Designing a minibinder against a bacterial helix-turn-helix regulator

A tryptophan flanked by leucines is the most distinctive residue of this largely helical site on a bacterial helix-turn-helix transcriptional regulator. All structures and outcomes here come from a structure prediction model, and none comes from an assay.

Target sequence: MKTKRFQLQPLERSRWLNRLQQMKHELHEQSLGFVEMLNTLVAQLLMDTVRLMTATDSQKPTLSHPLMLSVFRAIEENYHQTKFSLSDVAKIINFSPAYLTDLVRRKTGRTVVSWICEYRMTAARRLLETTTQSVSQIALTVGYEDTAYFIRQFRRLHGVTPKAWRDKHKAVLFA

Starting binder: SDEEDKKVLEKVRNVTLPQIKEKKEEAKSDDPEVRRRAKIKAEIFIERKEGLYVVEDILFGDN

Predicted structure:
């Protein structure tokens, strides 16, 4: 049985939704410093969540998915390994691959493989923006043995090649 | 709409950098409630992607 323990008052809900609108604006504009602005907005929502959960007098907060913490930690620590897979995550958290697949799909709407790809692409974008590593070096660093496959996946997700991304988003250090 | 807002949270979870790792604020307090609040803060902030799923559940979860 699923129980929702934390409710927002209408004014609180409006504030949280306004922060999401600000995040949407930052994602659309991608002006200088937009990632740092997103991190600031995230920190505000996370602190508001802590305050809500600590102010509630009824019951202890229910961690809706304690295994999701372990799943994301396993991915964060291992995404760079080229053969890292669903079965490896399952081994790390000591659960069956079937249970893990169902949990991740129910809670995120996405597959474990899709999440691994997302961590790899986040790291790839960072390396493209802050280093001079070649695209093939970056591919290997973030977990892709096949550079052509990496470029295809990157283009599918971002609409542009890794090289074009770098040229468009180069950091001040490269100017 | 709620679905657009969920998509914004999904994108943010995948774009944002990890926060500066906070020191484990081990509440060495003798007060159990202070220790409980410190643990909740640590779980929410240290594992930011997990914290954003809690935000999504609070905003858009079933009533």
């Amino acid at each position: 049985m699923k129980t929702k323990r934390f409710q927002l008052q209408p004014l609180e809900r409006s504030r949280w939704l306004n922060r999401l609108q600000q995040m949407k604006h930052e994602l659309h504009e991608q002006s200088l410093g937009f990632v740092e602005m997103l991190n600031t907005l995230v920190a505000q929502l996370l602190m508001d969540t802590v305050r809500l959960m600590t102010a509630t007098d009824s019951q202890k907060p229910t961690l809706s998915h304690p295994l999701m913490l372990s799943v994301f930690r396993a991915i964060e620590e291992n995404y760079h390994q080229t053969k890292f897979s669903l079965s490896d995550v399952a081994k790390i958290i000591n659960f069956s691959p079937a249970y893990l697949t169902d949990l991740v799909r129910r809670k995120t709407g996405r597959t474990v493989v899709s999440w691994i790809c997302e961590y790899r692409m986040t790291a790839a974008r960072r390396l493209l923006e802050t280093t001079t590593q070649s695209v093939s070096q970056i591919a290997l660093t973030v977990g892709y043995e096949d550079t052509a496959y990496f470029i295809r996946q990157f283009r599918r997700l971002h609409g542009v090649t890794p090289k074009a991304w770098r040229d468009k988003h180069k950091a001040v250090l490269f100017a | 709409s709620d679905e657009e807002d969920k998509k914004v949270l999904e994108k943010v979870r995948n774009v944002t950098l990890p926060q500066i790792k906070e020191k484990k604020e081990e509440a060495k307090s003798d007060d159990p409630e202070v220790r409980r609040r410190a643990k909740i803060k640590a779980e929410i902030f240290i594992e930011r992607k997990e914290g954003l799923y809690v935000v999504e559940d609070i905003l858009f979860g079933d009533n």

The binder has two helices and 63 residues. Its Val55, Ile58 and Leu59, late in the second helix, gather around that tryptophan, target Trp16. Every substitution below is in the binder, and each variant is built on the running best and compared with it.

1. Tyrosine 53 to phenylalanine with asparagine 63 to glutamine is predicted to bind better. In the second helix, residue 53 sheds its hydroxyl, keeps target Trp115 and trades Thr108 for Glu118. The terminal glutamine only grazes target Lys2, Thr3 and Lys4. The pose also shifts, so credit is hard to assign. Both substitutions carry forward.

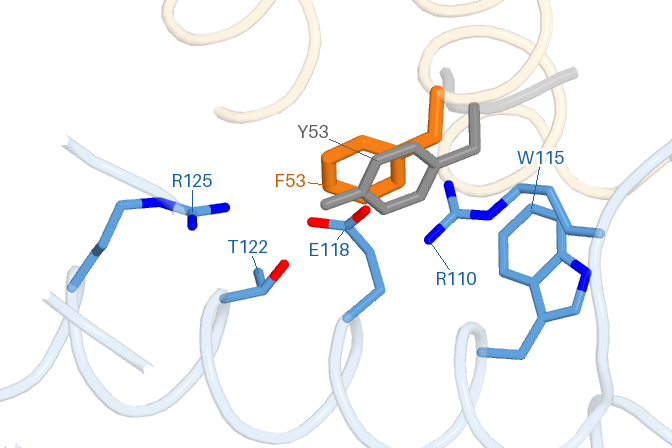
Tyrosine 53 to phenylalanine near target Trp115 and Glu118, with the old side chain gray, the new one orange and target residues blue. Throughout, dashed lines are the polar contacts of just the one model drawn; the text follows the consensus of the predictions, so the two can differ.

2. Phenylalanine 53 to histidine with leucine 59 to isoleucine is strongly disfavored by the calculation. No reliable pose emerges. Leu59 lies against target Arg13, Trp16, Leu17 and Leu20 in the running best. Branching nearer the backbone may spoil that fit, or the more polar histidine may suit target Trp115 poorly.

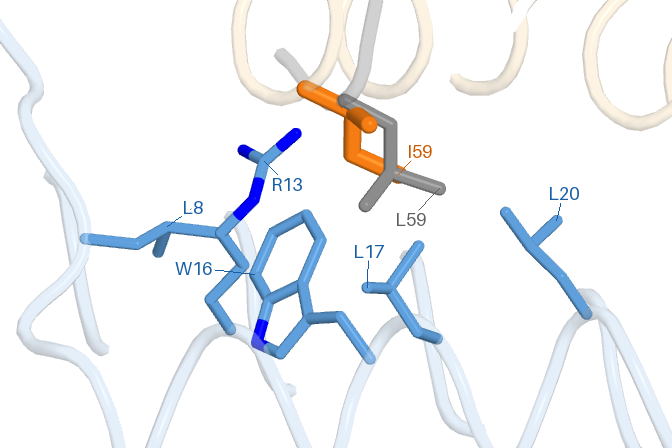
Leucine 59 to isoleucine, with target Arg13, Trp16, Leu17 and Leu20.

3. Lysine 49 to tyrosine, in the second helix, has a large positive predicted effect. The lysine rests on target Tyr119, whereas the tyrosine finds no lasting partner in a shifted pose. Binder Glu10 also loses a salt bridge to target Arg125. The contacts do not explain the gain, but Tyr49 is kept.

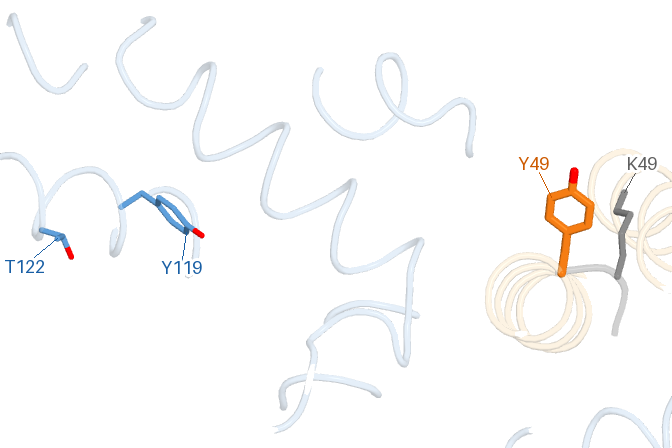
Lysine 49 to tyrosine, with target Tyr119 and Thr122.

4. Aspartate 5 to phenylalanine with glutamate 43 to tyrosine leaves predicted binding about the same. In the first helix, residue 5 extends its reach from target Leu20 to Leu17 and Gln21, while in the second, residue 43 gives up a salt bridge to target Arg106. The two may cancel, and neither is kept.

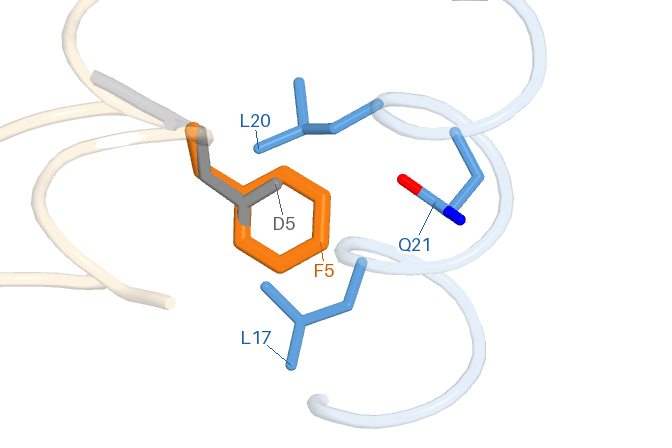
Aspartate 5 to phenylalanine, with target Leu17, Leu20 and Gln21.

5. The calculation favors arginine 48 to tyrosine with glutamate 50 to serine. Tyr48 retains the arginine's contacts with target Val42 and Leu46 and adds Asn39 and Ala43, a mostly nonpolar surface that plausibly prefers a ring to a charge. Unlike the glutamate, Ser50 engages the target, touching Phe72 and hydrogen bonding to Tyr119. The pose moves again, and this becomes the running best.

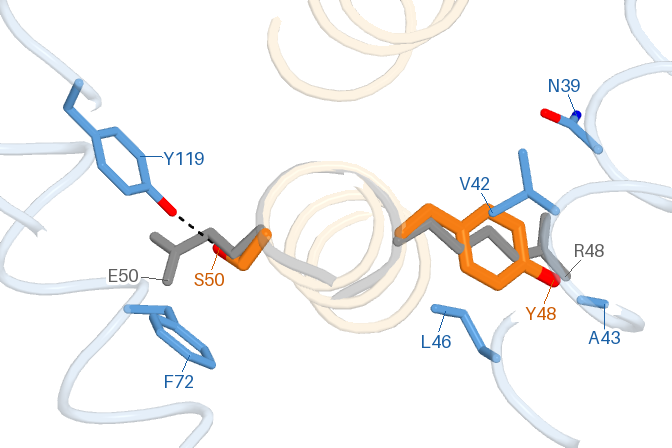
Arginine 48 to tyrosine and glutamate 50 to serine, with target Val42, Leu46, Phe72 and Tyr119.

6. Tyrosine 49 to phenylalanine with phenylalanine 53 to tyrosine is predicted to bind worse. Residue 49, which by now touches target Tyr119, adds Thr122. Residue 53 leaves target Tyr119 but hydrogen bonds to Thr122, Arg125 and the Glu118 backbone. Those bonds may not repay the cost of taking a hydroxyl out of water.

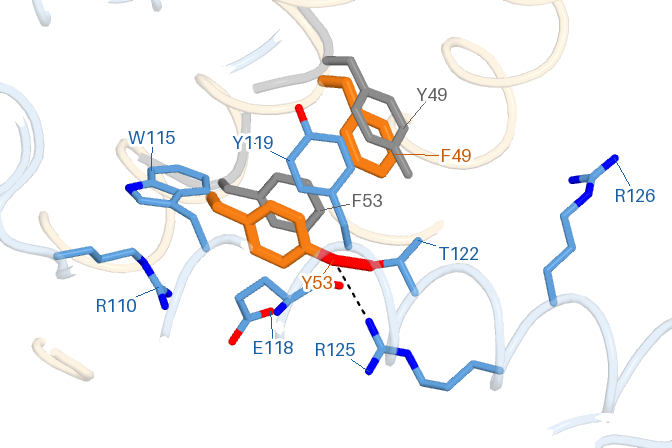
Phenylalanine 53 to tyrosine and tyrosine 49 to phenylalanine, with target Glu118, Tyr119, Thr122 and Arg125.

7. For glutamate 47 to phenylalanine with phenylalanine 53 to leucine, the predicted effect is negative. Phe47 settles against target Leu46, His65 and Leu69, where the glutamate makes only glancing contact. Leu53 keeps target Glu118 and Tyr119 but loses Thr122, so the missing ring may outweigh the added packing.

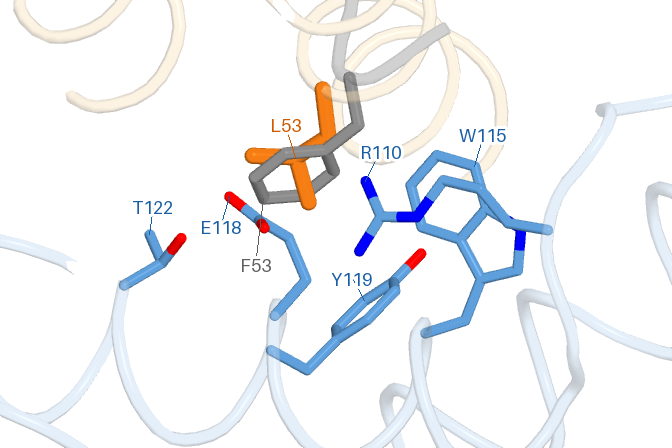
Phenylalanine 53 to leucine, with target Glu118, Tyr119 and Thr122.

8. Tyrosine 48 to valine with glycine 51 to phenylalanine is disfavored by the calculation. Valine retains only target Val42 from the tyrosine's patch. Phe51 reaches target Leu45, Leu46 and Leu63 where glycine hardly touches, but binder Ile58 loses target Leu52, which suggests the new bulk disturbs nearby packing.

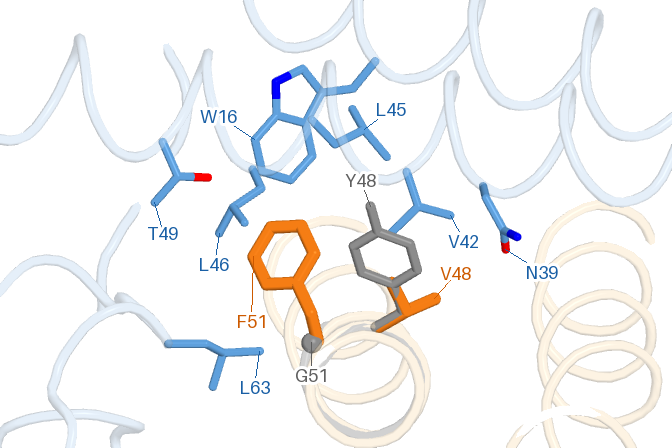
Tyrosine 48 to valine and glycine 51 to phenylalanine, with target Val42, Leu45, Leu46 and Leu63.

9. Valine 15 to tryptophan with tyrosine 48 to valine is predicted to bind much worse. Val48 again holds only target Val42. In the first helix, Trp15 meets the same target Val35 and Leu38 as the valine, while binder Glu4 and Gln19 lose their links to target Lys24 and Asn39. The large ring may be displacing that helix.

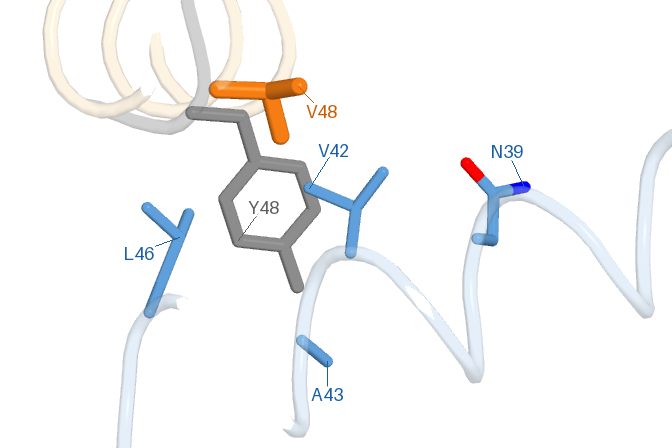
Tyrosine 48 to valine, with target Asn39, Val42, Ala43 and Leu46.

10. Glutamine 19 to alanine with phenylalanine 53 to glycine has a large negative predicted effect. The model cannot place this binder with confidence. The substitutions remove the groups that hydrogen bond to target Asn39 and cover Glu118, Tyr119 and Thr122, and glycine may also loosen the binder's second helix.

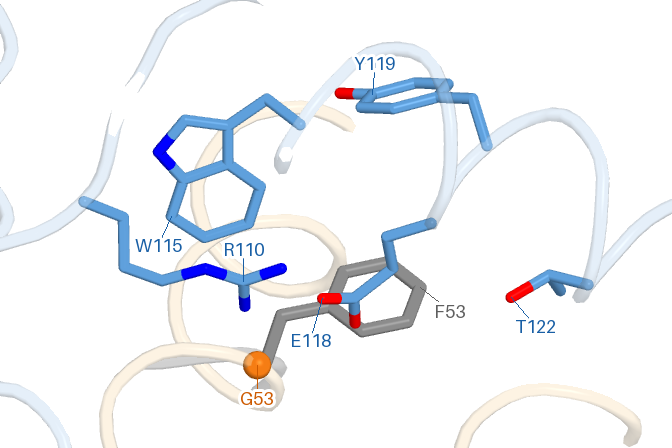
Phenylalanine 53 to glycine, with target Glu118, Tyr119 and Thr122.

11. The calculation disfavors valine 12 to methionine with serine 50 to valine. Met12 extends from target Met23 to Leu27 and Leu38. Val50 keeps target Phe72 and adds Trp115 but cannot hydrogen bond to Tyr119, which binder Phe53 also leaves. The added nonpolar contact apparently fails to compensate.

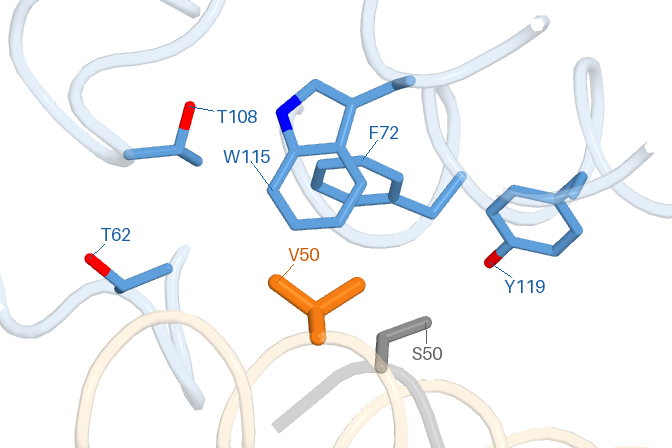
Serine 50 to valine, with target Phe72, Trp115 and Tyr119.

12. Glutamate 43 to histidine, on its own, is predicted to bind far worse. Histidine touches target Leu69, where the glutamate has no stable partner, but binder Phe53 loses target Tyr119 and Thr122. That indirect loss may matter, as may removing an acid near target Arg73.

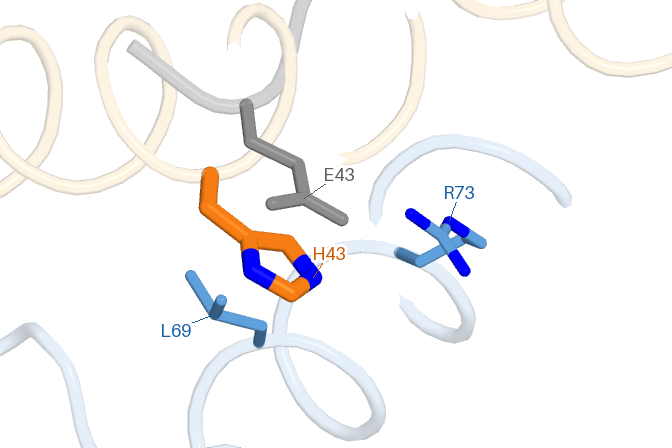
Glutamate 43 to histidine, with target Leu69 and Arg73.

13. With lysine 7 to threonine and leucine 17 to aspartate, the predicted effect is strongly negative. Neither version of residue 7 engages the target consistently. In the first helix, Asp17 replaces leucine's packing against target Arg126 with a salt bridge but sits near target Glu76, so repulsion may undo the benefit.

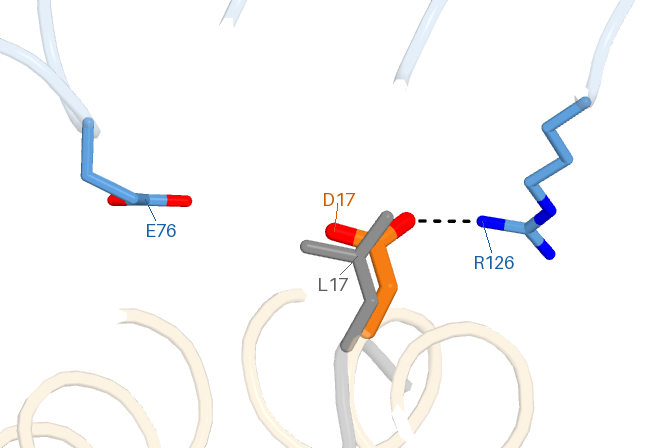
Leucine 17 to aspartate, with target Glu76 and Arg126.

14. Lysine 7 to arginine with glutamate 43 to aspartate is predicted to bind better. Both keep their charge yet find partners their predecessors lack: Arg7 forms a salt bridge with target Glu129, and Asp43 forms one with target Arg73 while touching Leu69. Side-chain length and shape probably make the difference. Both substitutions join the running best.

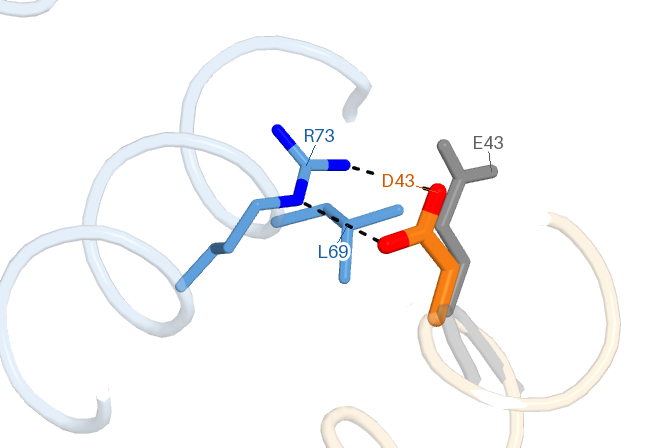
Glutamate 43 to aspartate, with target Leu69 and Arg73.

15. Glutamate 4 to lysine with phenylalanine 53 to tyrosine is heavily disfavored by the calculation. Reversing the charge at residue 4 removes the salt bridge to target Lys24. Tyr53 again hydrogen bonds to target Thr122 while leaving Tyr119, and binder Asp57 loses its pairing with target Arg110. Either substitution could be responsible.

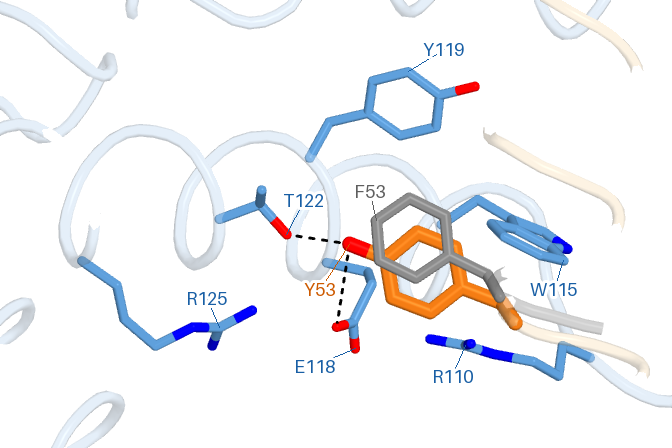
Phenylalanine 53 to tyrosine, with target Arg110, Trp115, Tyr119 and Thr122.

16. Lysine 24 to serine has a large negative predicted effect. Binder Lys24, in the first helix, forms salt bridges with target Glu76 and Glu77, and the short, neutral serine holds neither. Because this substitution comes alone, it is good evidence that the acidic patch favors a long, positive side chain.

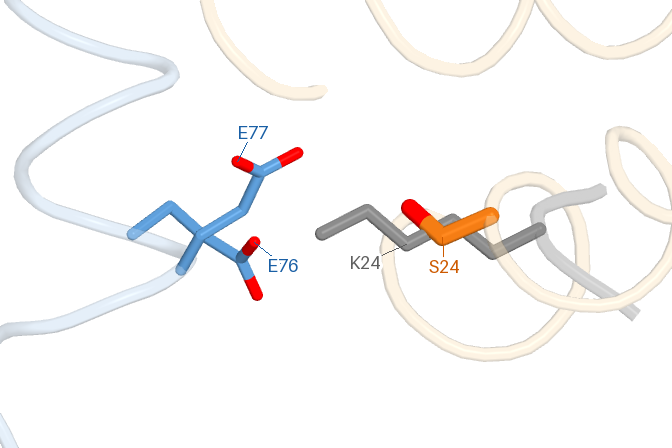
Lysine 24 to serine, with target Glu76 and Glu77.

17. Valine 8 to alanine with glutamate 10 to threonine is predicted to bind much worse. Ala8 keeps target Lys24 but loses Met23, and Thr10 only brushes target Arg125, the glutamate's salt bridge partner. Binder Arg7 also parts from target Glu129, so trimming both side chains seems to loosen the first helix's hold.

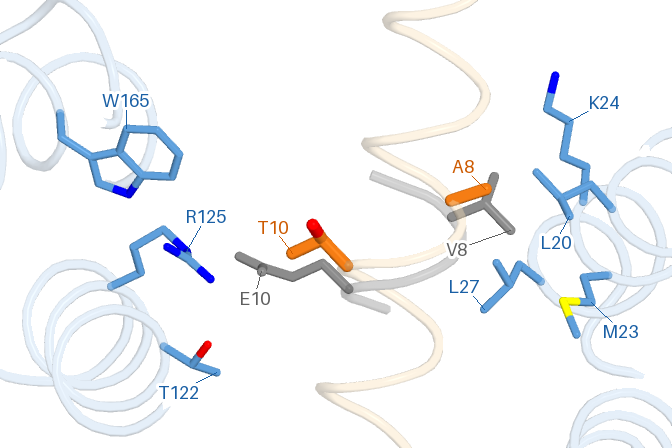
Valine 8 to alanine and glutamate 10 to threonine, with target Met23, Lys24 and Arg125.

18. The calculation strongly disfavors glutamate 47 to tyrosine with leucine 52 to tryptophan. It yields no trustworthy pose. The original residues lie against target Leu63 and Val42 respectively, and one or both rings may be too large for the space.

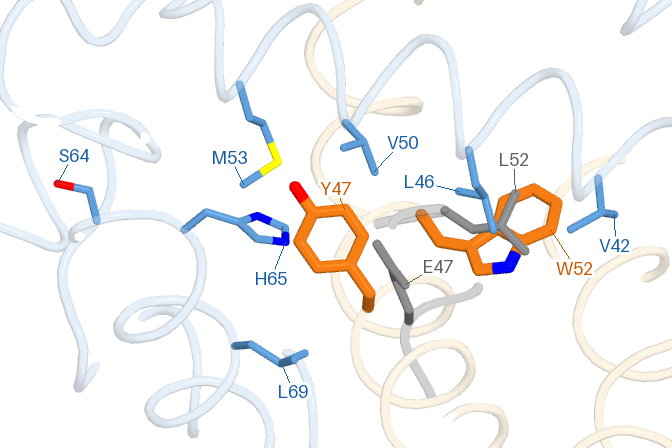
Glutamate 47 to tyrosine and leucine 52 to tryptophan, with target Val42, Leu46 and Leu69.

The best design overall is variant 14, which is predicted to bind far better than the start, with a confidently modelled interface. It carries Arg7, Asp43, Tyr48, Tyr49, Ser50, Phe53 and Gln63.

Final binder: SDEEDKRVLEKVRNVTLPQIKEKKEEAKSDDPEVRRRAKIKADIFIEYYSGLFVVEDILFGDQ

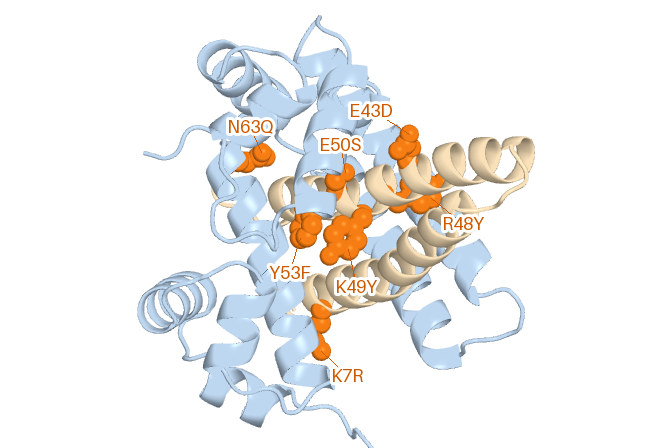
The final complex, with the target pale blue, the binder pale orange and side chains that differ from the start as orange spheres.

The predictions favor a nonpolar core on the binder's second helix: Val55, Ile58 and Leu59 around target Trp16, Tyr48 across target Val42 and Leu46, and Phe53 against target Trp115, Glu118, Tyr119 and Thr122. Every variant replacing Phe53 is predicted to bind worse, though each carries another substitution. Tyrosine is favored over lysine at binder position 49 for unclear reasons, and a small serine appears to suit position 50 beside target Phe72.

Around that core, the predictions favor matched charges, most clearly binder Lys24 against target Glu76 and Glu77. Binder Glu4, Arg7, Glu10 and Asp43 pair with target Lys24, Glu129, Arg125 and Arg73 respectively. They argue against histidine at binder position 43 and, less firmly because the substitutions come in pairs, against shrinking positions 8 or 48, placing an acid at 17, or adding bulky rings at 15, 47, 51 or 52.